# Designing a nanobody against an XRE-family HTH domain

The target is the XRE-family HTH domain of a DNA-binding transcriptional regulator from Rhizobiaceae.

Target sequence: MGAFDKTVIDGKAFVLVPEDEFEDMIDTIEANRIMARINAGEETWPAELVYELFETDSRIRTFRKYRGFSVSDLAAAAGISEQELSDIESNRKTVSVDVLKRIATALKLDIDDLVMERDAHQ

Starting nanobody, numbered sequentially: EVQLVESGGGLVQAGGSLRLFCAASGFTSSKHYTAWLRQAPGKRREWVALISRRGNAYYADSVKDRFTISRDNAKNTVSLQMNSLKPEDTAIYFCARQVSDFLFLWGQGTQVTVSS

Co-folded model of the target and the binder:
Amino acid sequence: MGAFDKTVIDGKAFVLVPEDEFEDMIDTIEANRIMARINAGEETWPAELVYELFETDSRIRTFRKYRGFSVSDLAAAAGISEQELSDIESNRKTVSVDVLKRIATALKLDIDDLVMERDAHQ
Amino acid sequence: EVQLVESGGGLVQAGGSLRLFCAASGFTSSKHYTAWLRQAPGKRREWVALISRRGNAYYADSVKDRFTISRDNAKNTVSLQMNSLKPEDTAIYFCARQVSDFLFLWGQGTQVTVSS
């Protein structure tokens, strides 16, 4: 049973993968992603910050405070008003991709670090 | 609340061995990917070994066949057996864990010094 069987259902071709082998494939993909992020120099974070990021309603506010920015300083660096940043941090306004990029650059983060997870799994 | 604590570092002669331990409090090790990283002074951090949730082990080419990562679920620890140590293995070794789509919480590290 080293090779994967194939089948056709409703005119579509499928490959049959034993469950343990499928789980190992997923495991390998995730491991390679993690190793690639480490090799790229992705920042690691103190445990206290990571816990706050799980509890926060705004990753932007949490990272802003961690990096030592006031609202006015980050707003200026991102090219937006203090009111707009306050609205974003309180979830009264959806942040645009362009603004999110400028915020991420100012905080020295990847955009993905700032996106709230809805379906994150461990 | 959740902490990673590294231990087992020290001074050893080239060709010797050390075993590092990573103890986690607050999390079950078998539910997360755990990595060993190292950083020598003035150099960027690099990964060394990783053990997956399923127990599969992965190694950097520079340590392959010399280092072995393993997990003891009963003790909630991950260890790194380091054999045939070389001076270039000198570094602070950190245990790190992927927690979310972020990466890593990490401890203070444990110093490994390999003298020639």
């Amino acid at each position: 049973m080293g090779a994967f069987d194939k089948t056709v259902i409703d005119g579509k071709a499928f490959v049959l993968v034993p469950e343990d082998e499928f789980e190992d494939m997923i495991d390998t993909i995730e491991a390679n992603r993690i190793m690639a992020r480490i090799n790229a120099g992705e920042e690691t974070w103190p445990a206290e910050l990571v816990y706050e990021l799980f509890e926060t309603d705004s990753r932007i506010r949490t990272f802003r405070k961690y990096r030592g920015f006031s609202v006015s300083d980050l707003a200026a660096a991102a090219g937006i008003s203090e009111q707009e940043l306050s609205d974003i941090e309180s979830n009264r306004k959806t942040v645009s991709v362009d603004v999110l990029k400028r915020i991420a650059t100012a905080l020295k983060l990847d955009i993905d670090d700032l996106v709230m997870e809805r379906d994150a799994h461990q | 609340e959740v902490q990673l604590v590294e231990s087992g570092g020290g001074l050893v002669q080239a060709g010797g061995s050390l075993r590092l331990f990573c103890a986690a409090s607050g999390f079950t090790s078998s539910k997360h990917y755990t990595a060993w990283l190292r950083q020598a002074p003035g150099k960027r951090r690099e990964w060394v070994a990783l053990i997956s949730r399923r127990g599969n082990a992965y190694y950097a080419d520079s340590v392959k066949d010399r280092f072995t990562i393993s997990r003891d679920n009963a003790k909630n620890t991950v260890s790194l057996q380091m054999n045939s140590l070389k001076p270039e293995d000198t570094a602070i070794y950190f245990c790190a864990r992927q927690v979310s789509d972020f990466l890593f919480l990490w401890g203070q590290g444990t110093q490994v010094t390999v003298s020639s």

All structures and substitution effects here are computed, not measured.

## Y33→F/L50→P/L105→D

How does Y33→F/L50→P/L105→D look for binding?

Prediction: Poor; binding deteriorates.

Originally, binder Y33 hydrogen-bonds to target D27, L50 rests against target A31 and I34, and L105 touches target A47. The mutant cannot be placed reliably. The lost hydroxyl, a strand-distorting proline or the new charge could each be responsible.

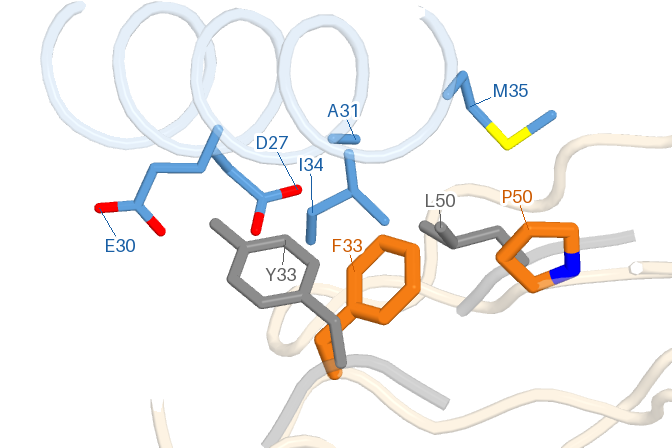
Y33→F and L50→P near target D27, A31 and I34, with old side chains gray, new ones orange and target residues blue. Each close-up shows one of several predicted models, with close polar atoms joined by dashes; only those that persist from model to model count as bonds in the text.

## S100→D/D101→N

If I introduce S100→D/D101→N, does binding go down?

Prediction: No, it goes up.

In CDR3, S100 has no lasting contact, whereas D100 forms a salt bridge with target R59. D101 only grazes target R37; N101 makes backbone-mediated hydrogen bonds with target R37 and D112. Moving the negative charge along the loop seems to give both positions suitable partners. This mutant becomes the parent sequence.

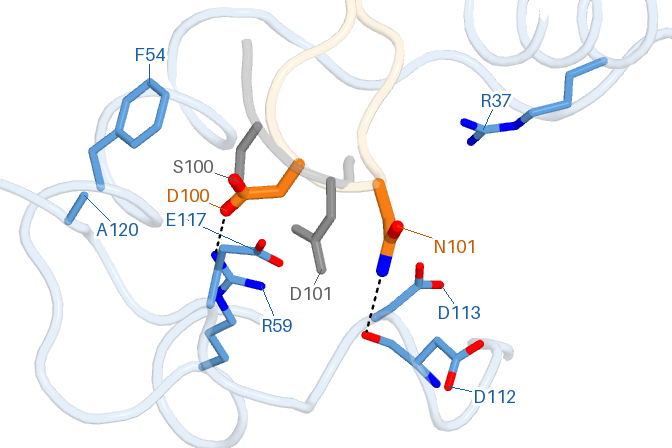
S100→D and D101→N near target R37, R59 and D112.

## Q98→E/V99→I/N101→D

Is Q98→E/V99→I/N101→D affinity-enhancing, affinity-reducing or neutral?

Prediction: Neutral.

E98 replaces a hydrogen bond to target R37 with salt bridges to target R33 and R37. D101 also pairs with R33 but loses target D112, while I99, like valine, touches target F54. Exposed charges already interact well with water, which may explain the lack of gain. The parent sequence stays.

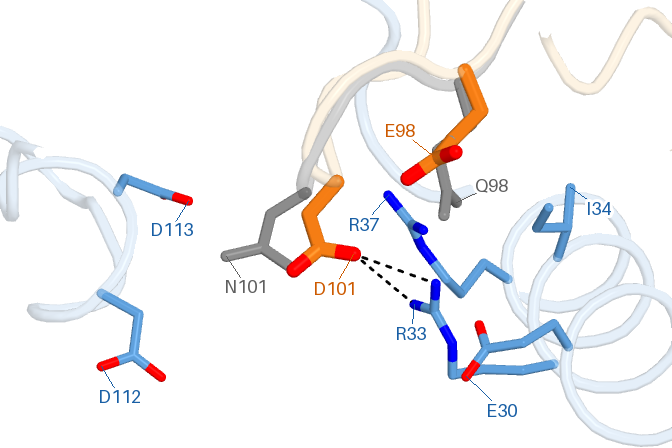
Q98→E and N101→D near target R33, R37 and D112.

## Y33→S/N101→S/F102→V

What's the call on Y33→S/N101→S/F102→V: keep, cut or indifferent?

Prediction: Cut; binding worsens.

Binder F102 fills a pocket lined by target W45, V50, L53, R59, F63 and D113; the smaller valine touches only target D112. S33 loses tyrosine's contacts, S101 loses asparagine's hydrogen bonds, and the nanobody shifts. The vacated pocket is a plausible cause, though not an isolated one.

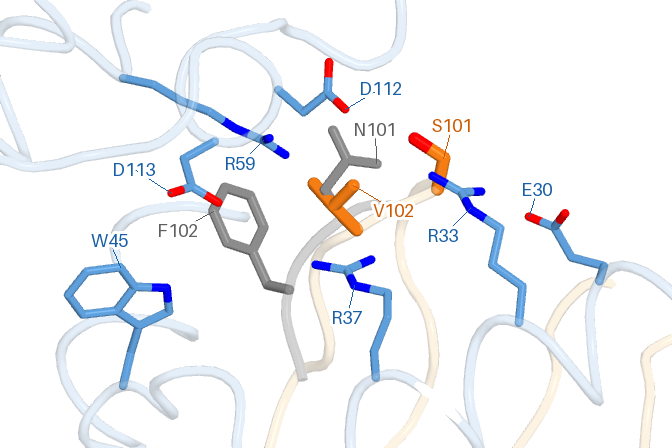
F102→V and N101→S near target R37, W45, R59 and D112.

## L50→I/F104→D

How does binding fare with L50→I/F104→D?

Prediction: Very poorly; it deteriorates sharply.

No dependable binding pose emerges. In the parent sequence, F104 covers target W45, A47 and V50, a nonpolar patch where aspartate would probably be costly to bury. Isoleucine's different branching could also disturb position 50's fit against target A31 and I34.

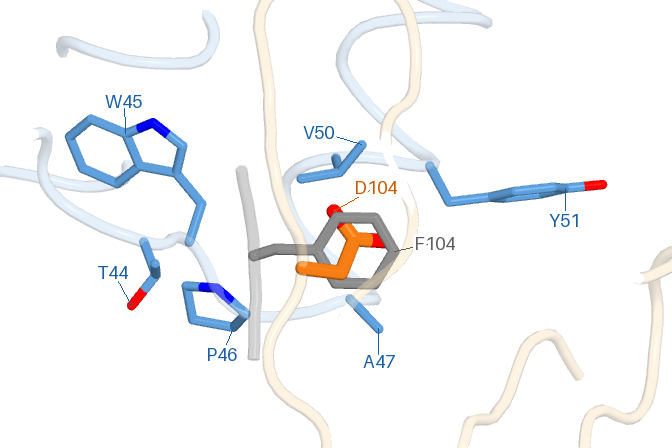
F104→D near target W45, A47 and V50.

## Y33→D/R53→I/V99→I

Does introducing Y33→D/R53→I/V99→I lower binding?

Prediction: No, it holds steady.

D33 retains target I34 but swaps a hydrogen bond to target D27 for a like-charge encounter. Binder position 53 stays peripheral. I99 extends from target F54 to V50 and Y51, so added nonpolar contact may offset the repulsion. The parent sequence is unchanged.

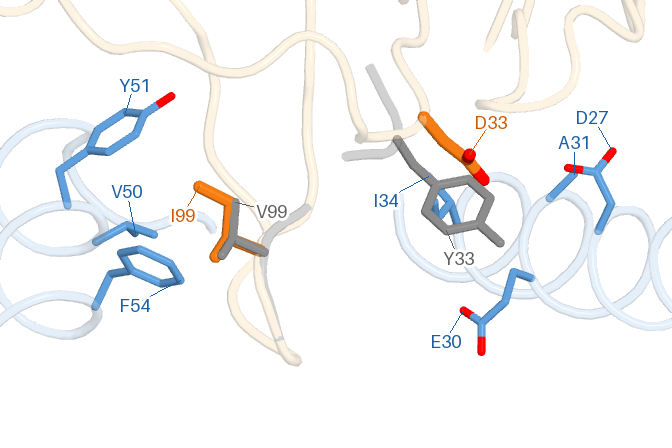
Y33→D and V99→I near target D27, I34, V50, Y51 and F54.

## F27→W/Y33→R/F104→L

Does F27→W/Y33→R/F104→L enhance affinity, reduce it or leave it alone?

Prediction: It leaves affinity about the same.

W27 keeps target Y51 but releases F54, R33 touches only target E30, and L104 keeps target A47 and V50 without W45. Meanwhile binder V99 and L103 find new contacts, perhaps compensating. Position 104 evidently need not be aromatic. Nothing is carried forward.

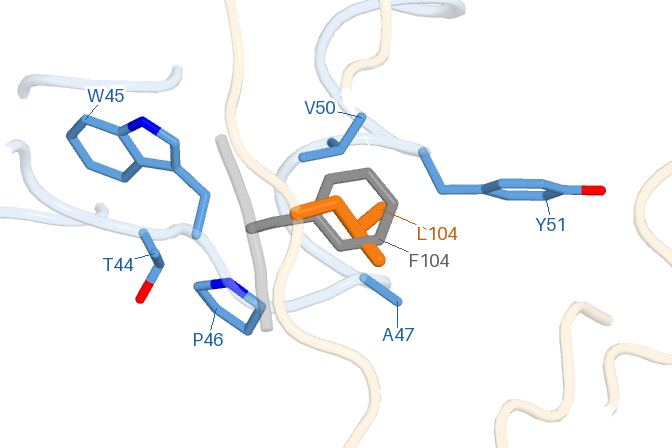
F104→L near target W45, A47 and V50.

## Y58→M/D100→Y

Keep, cut or indifferent on Y58→M/D100→Y?

Prediction: Cut; binding weakens.

Binder Y58 hydrogen-bonds to target D27 and T28 while lying across A31 and M35. Methionine preserves only the M35 contact. Y100 reaches target F54 and E117 but forfeits the R59 salt bridge. Both substitutions sacrifice polar interactions, so either could be to blame.

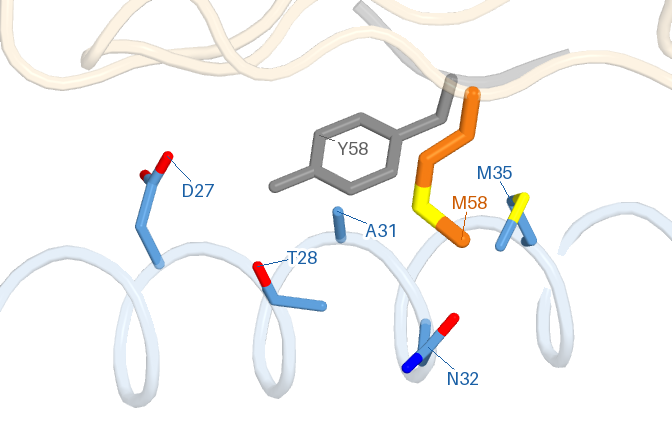
Y58→M near target D27, T28, A31 and M35.

## F27→M/S52→M/Y58→F

What is the binding outlook for F27→M/S52→M/Y58→F?

Prediction: Unfavorable; binding declines.

M27 lets go of target Y51 and F54. M52 spreads along the target helix from D27 to I34 but loses serine's hydrogen bond, and F58 loses tyrosine's. The nanobody shifts, and binder Y33 also stops bonding to target D27. Extra bulk seems a poor substitute for hydroxyls around this aspartate.

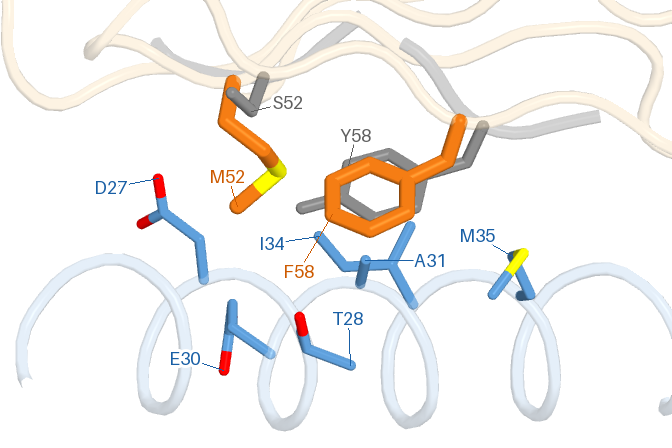
S52→M and Y58→F near target D27, T28, A31 and I34.

## S52→Y/Y58→R/F104→G

If I make S52→Y/Y58→R/F104→G, does binding fall?

Prediction: Yes, it drops.

Y52 touches target D27 without hydrogen-bonding, suggesting its hydroxyl sits too far out. R58 merely brushes target T28, despite the acids nearby. G104 has no side chain to cover target W45, A47 and V50. New target A47 contacts from binder L105 and W106 do not make up the difference.

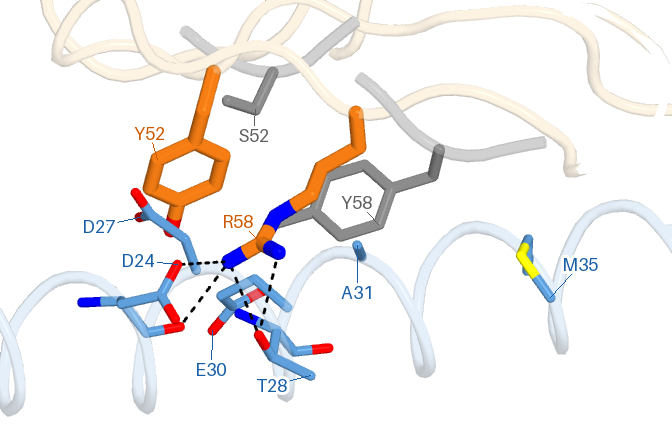
S52→Y and Y58→R near target D27, T28 and A31.

## F27→V/L50→F/D100→N

Would you class F27→V/L50→F/D100→N as affinity-enhancing, affinity-reducing or neutral?

Prediction: Affinity-reducing.

F50 adds target M35 to leucine's contacts, but V27 appears too short to reach target Y51 and F54. Uncharged N100 leans on F54 instead of pairing with target R59. Binder L37 also loses target I38, so the losses are widespread.

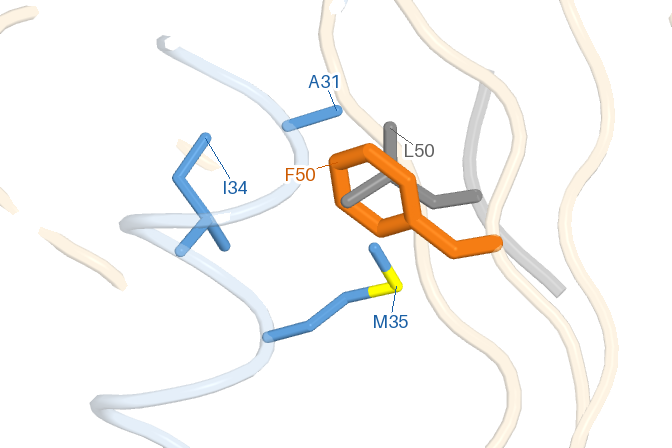
L50→F near target A31, I34 and M35.

## F27→Y/F102→Q/L103→F

What's the verdict on F27→Y/F102→Q/L103→F?

Prediction: Cut; binding worsens.

The complex becomes too uncertain to read contacts from. Glutamine is probably too polar for F102's largely hydrophobic pocket. Phenylalanine might crowd L103's place beside target I38 and T44, and Y27 adds a hydroxyl near the target's Y51 and F54 rings.

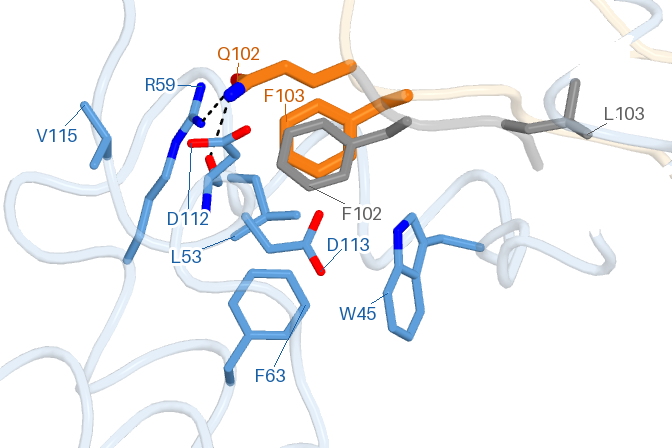
F102→Q and L103→F near target W45, L53, R59 and F63.

## Y33→W/F104→W

How does Y33→W/F104→W look for binding?

Prediction: Unremarkable, with binding essentially unchanged.

W33 covers target D27, E30, A31 and I34 without tyrosine's hydrogen bond, and binder R54 gains a salt bridge to D27. The nanobody shifts, with W104 leaving target W45, A47 and V50 for I34. Gains and losses may cancel, and the parent sequence stands.

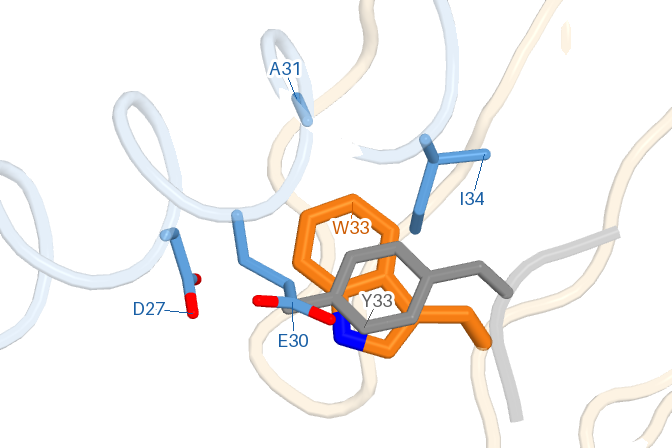
Y33→W near target D27, E30, A31 and I34.

## F27→Y/L103→G

Does binding go down with F27→Y/L103→G?

Prediction: Yes, it drops.

The mutant has no trustworthy pose. Binder L103 normally touches target I38 and T44 and pairs backbones with target W45. Glycine removes the side chain and may loosen that pairing. However, both mutants carrying Y27 lack a clear pose, so the tyrosine is also suspect.

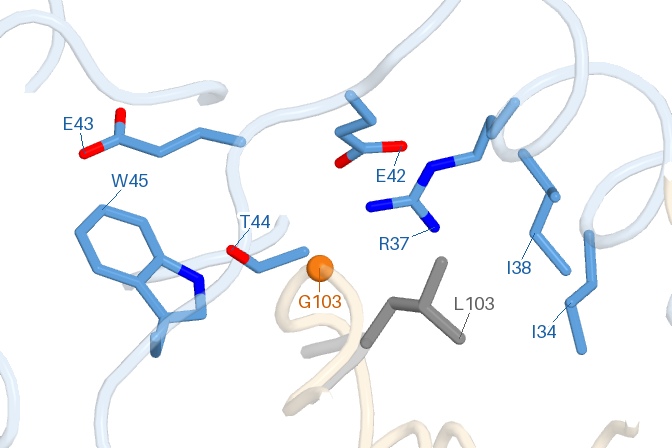
L103→G near target I38, T44 and W45.

## Y33→W/N56→Q/Q98→R

Is Y33→W/N56→Q/Q98→R enhancing, reducing or neutral for affinity?

Prediction: Affinity-enhancing.

W33 again lies along the target helix, and binder R54 again pairs with target D27. R98 gives up glutamine's target I34 and R37 contacts for a salt bridge with target E42, despite approaching R37's positive charge. Q56 loses asparagine's hydrogen bonds to target D24 and D27. The broader ring and new charge pairs may outweigh these costs. This is the new parent sequence.

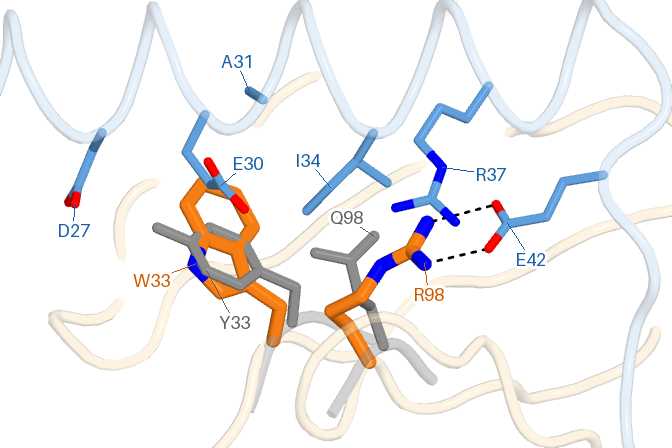
Y33→W and Q98→R near target D27, I34, R37 and E42.

## D100→S/L103→I

Keep, cut or indifferent on D100→S/L103→I?

Prediction: Cut; binding weakens.

S100 reduces the target R59 salt bridge to a hydrogen bond. I103 loses its backbone pairing with target W45 and enters the W45, L53 and F63 pocket associated with binder F102. Binder R98 switches from target E42 to E30. CDR3 appears to have slipped into a less favorable register.

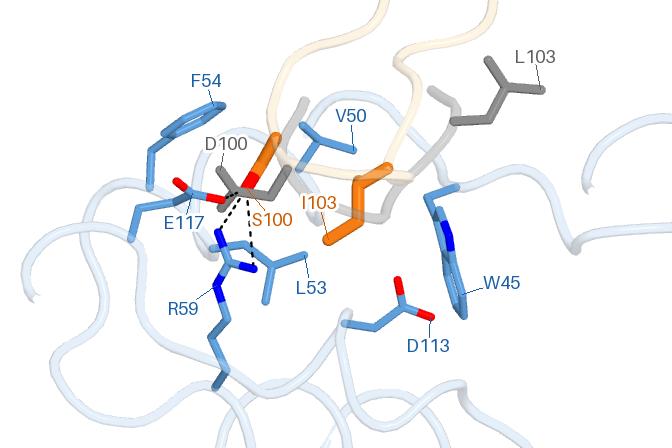
D100→S and L103→I near target W45, L53 and R59.

## R98→F/L103→I/F104→V

What does R98→F/L103→I/F104→V do for binding?

Prediction: Promising; binding improves.

F98 trades the target E42 salt bridge for nonpolar contact with target I34 and I38, also ending the repulsion from R37. This time I103 preserves the backbone pairing with target W45, and V104 still covers target A47 and V50. Binder D100 loses its salt bridge to target R59, but better hydrophobic fit plausibly compensates. All three substitutions are carried forward, with none tested alone.

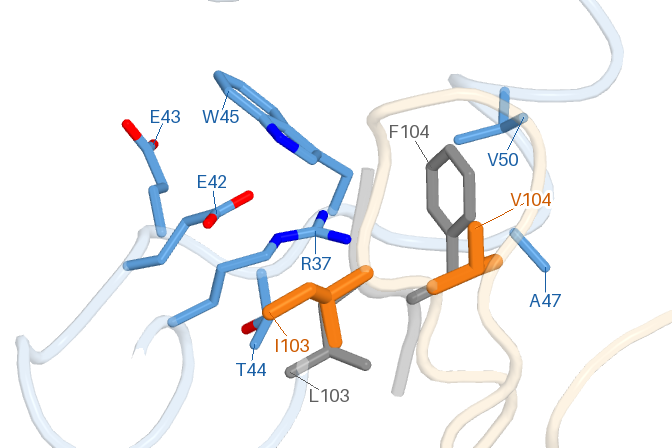
L103→I and F104→V near target E42, T44, W45, A47 and V50.

## The best design

That last mutant is the best overall, with a confidently modelled interface and far better predicted binding than the start. It carries Y33→W/N56→Q/Q98→F/S100→D/D101→N/L103→I/F104→V.

Final sequence: EVQLVESGGGLVQAGGSLRLFCAASGFTSSKHWTAWLRQAPGKRREWVALISRRGQAYYADSVKDRFTISRDNAKNTVSLQMNSLKPEDTAIYFCARFVDNFIVLWGQGTQVTVSS

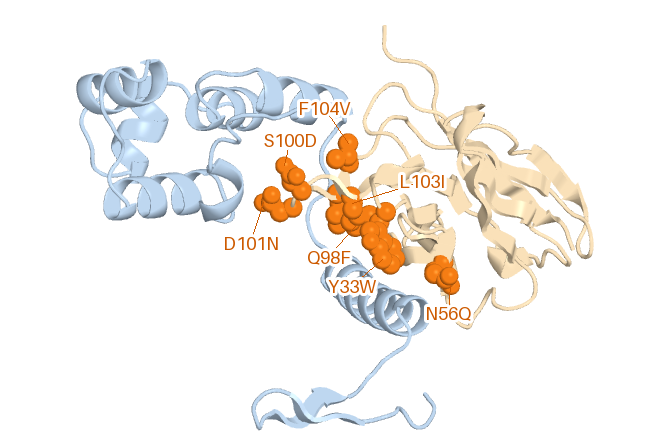
The final complex, with target pale blue, binder pale orange and side chains that differ from the start as orange spheres.

## What this target wants

Because substitutions came in groups, these preferences are inferences. In CDR3, the predictions favor F102 in the target's W45/L53/F63 pocket, leucine or isoleucine at 103 with its backbone paired to target W45, and a nonpolar residue at 104 over target A47 and V50. Position 98 accepts varied chemistry, with phenylalanine against target I34 and I38 in the best design. D100 with N101 is favored, although the salt bridge to target R59 proves dispensable.

Along the target's D24 to M35 helix, the predictions favor a small hydroxyl at binder 52, R54 facing the acids, Y58 bonding to target T28, and L50 against target A31 and I34. Position 33 is more forgiving, with tryptophan giving broad coverage. Binder F27 suits target Y51 and F54, and tryptophan is tolerated there.

The predictions argue against shrinking F102 or making it polar, glycine at 103 or 104, aspartate at 104, bulk at 52, replacing L50 or Y58, and tyrosine or nonaromatic residues at 27.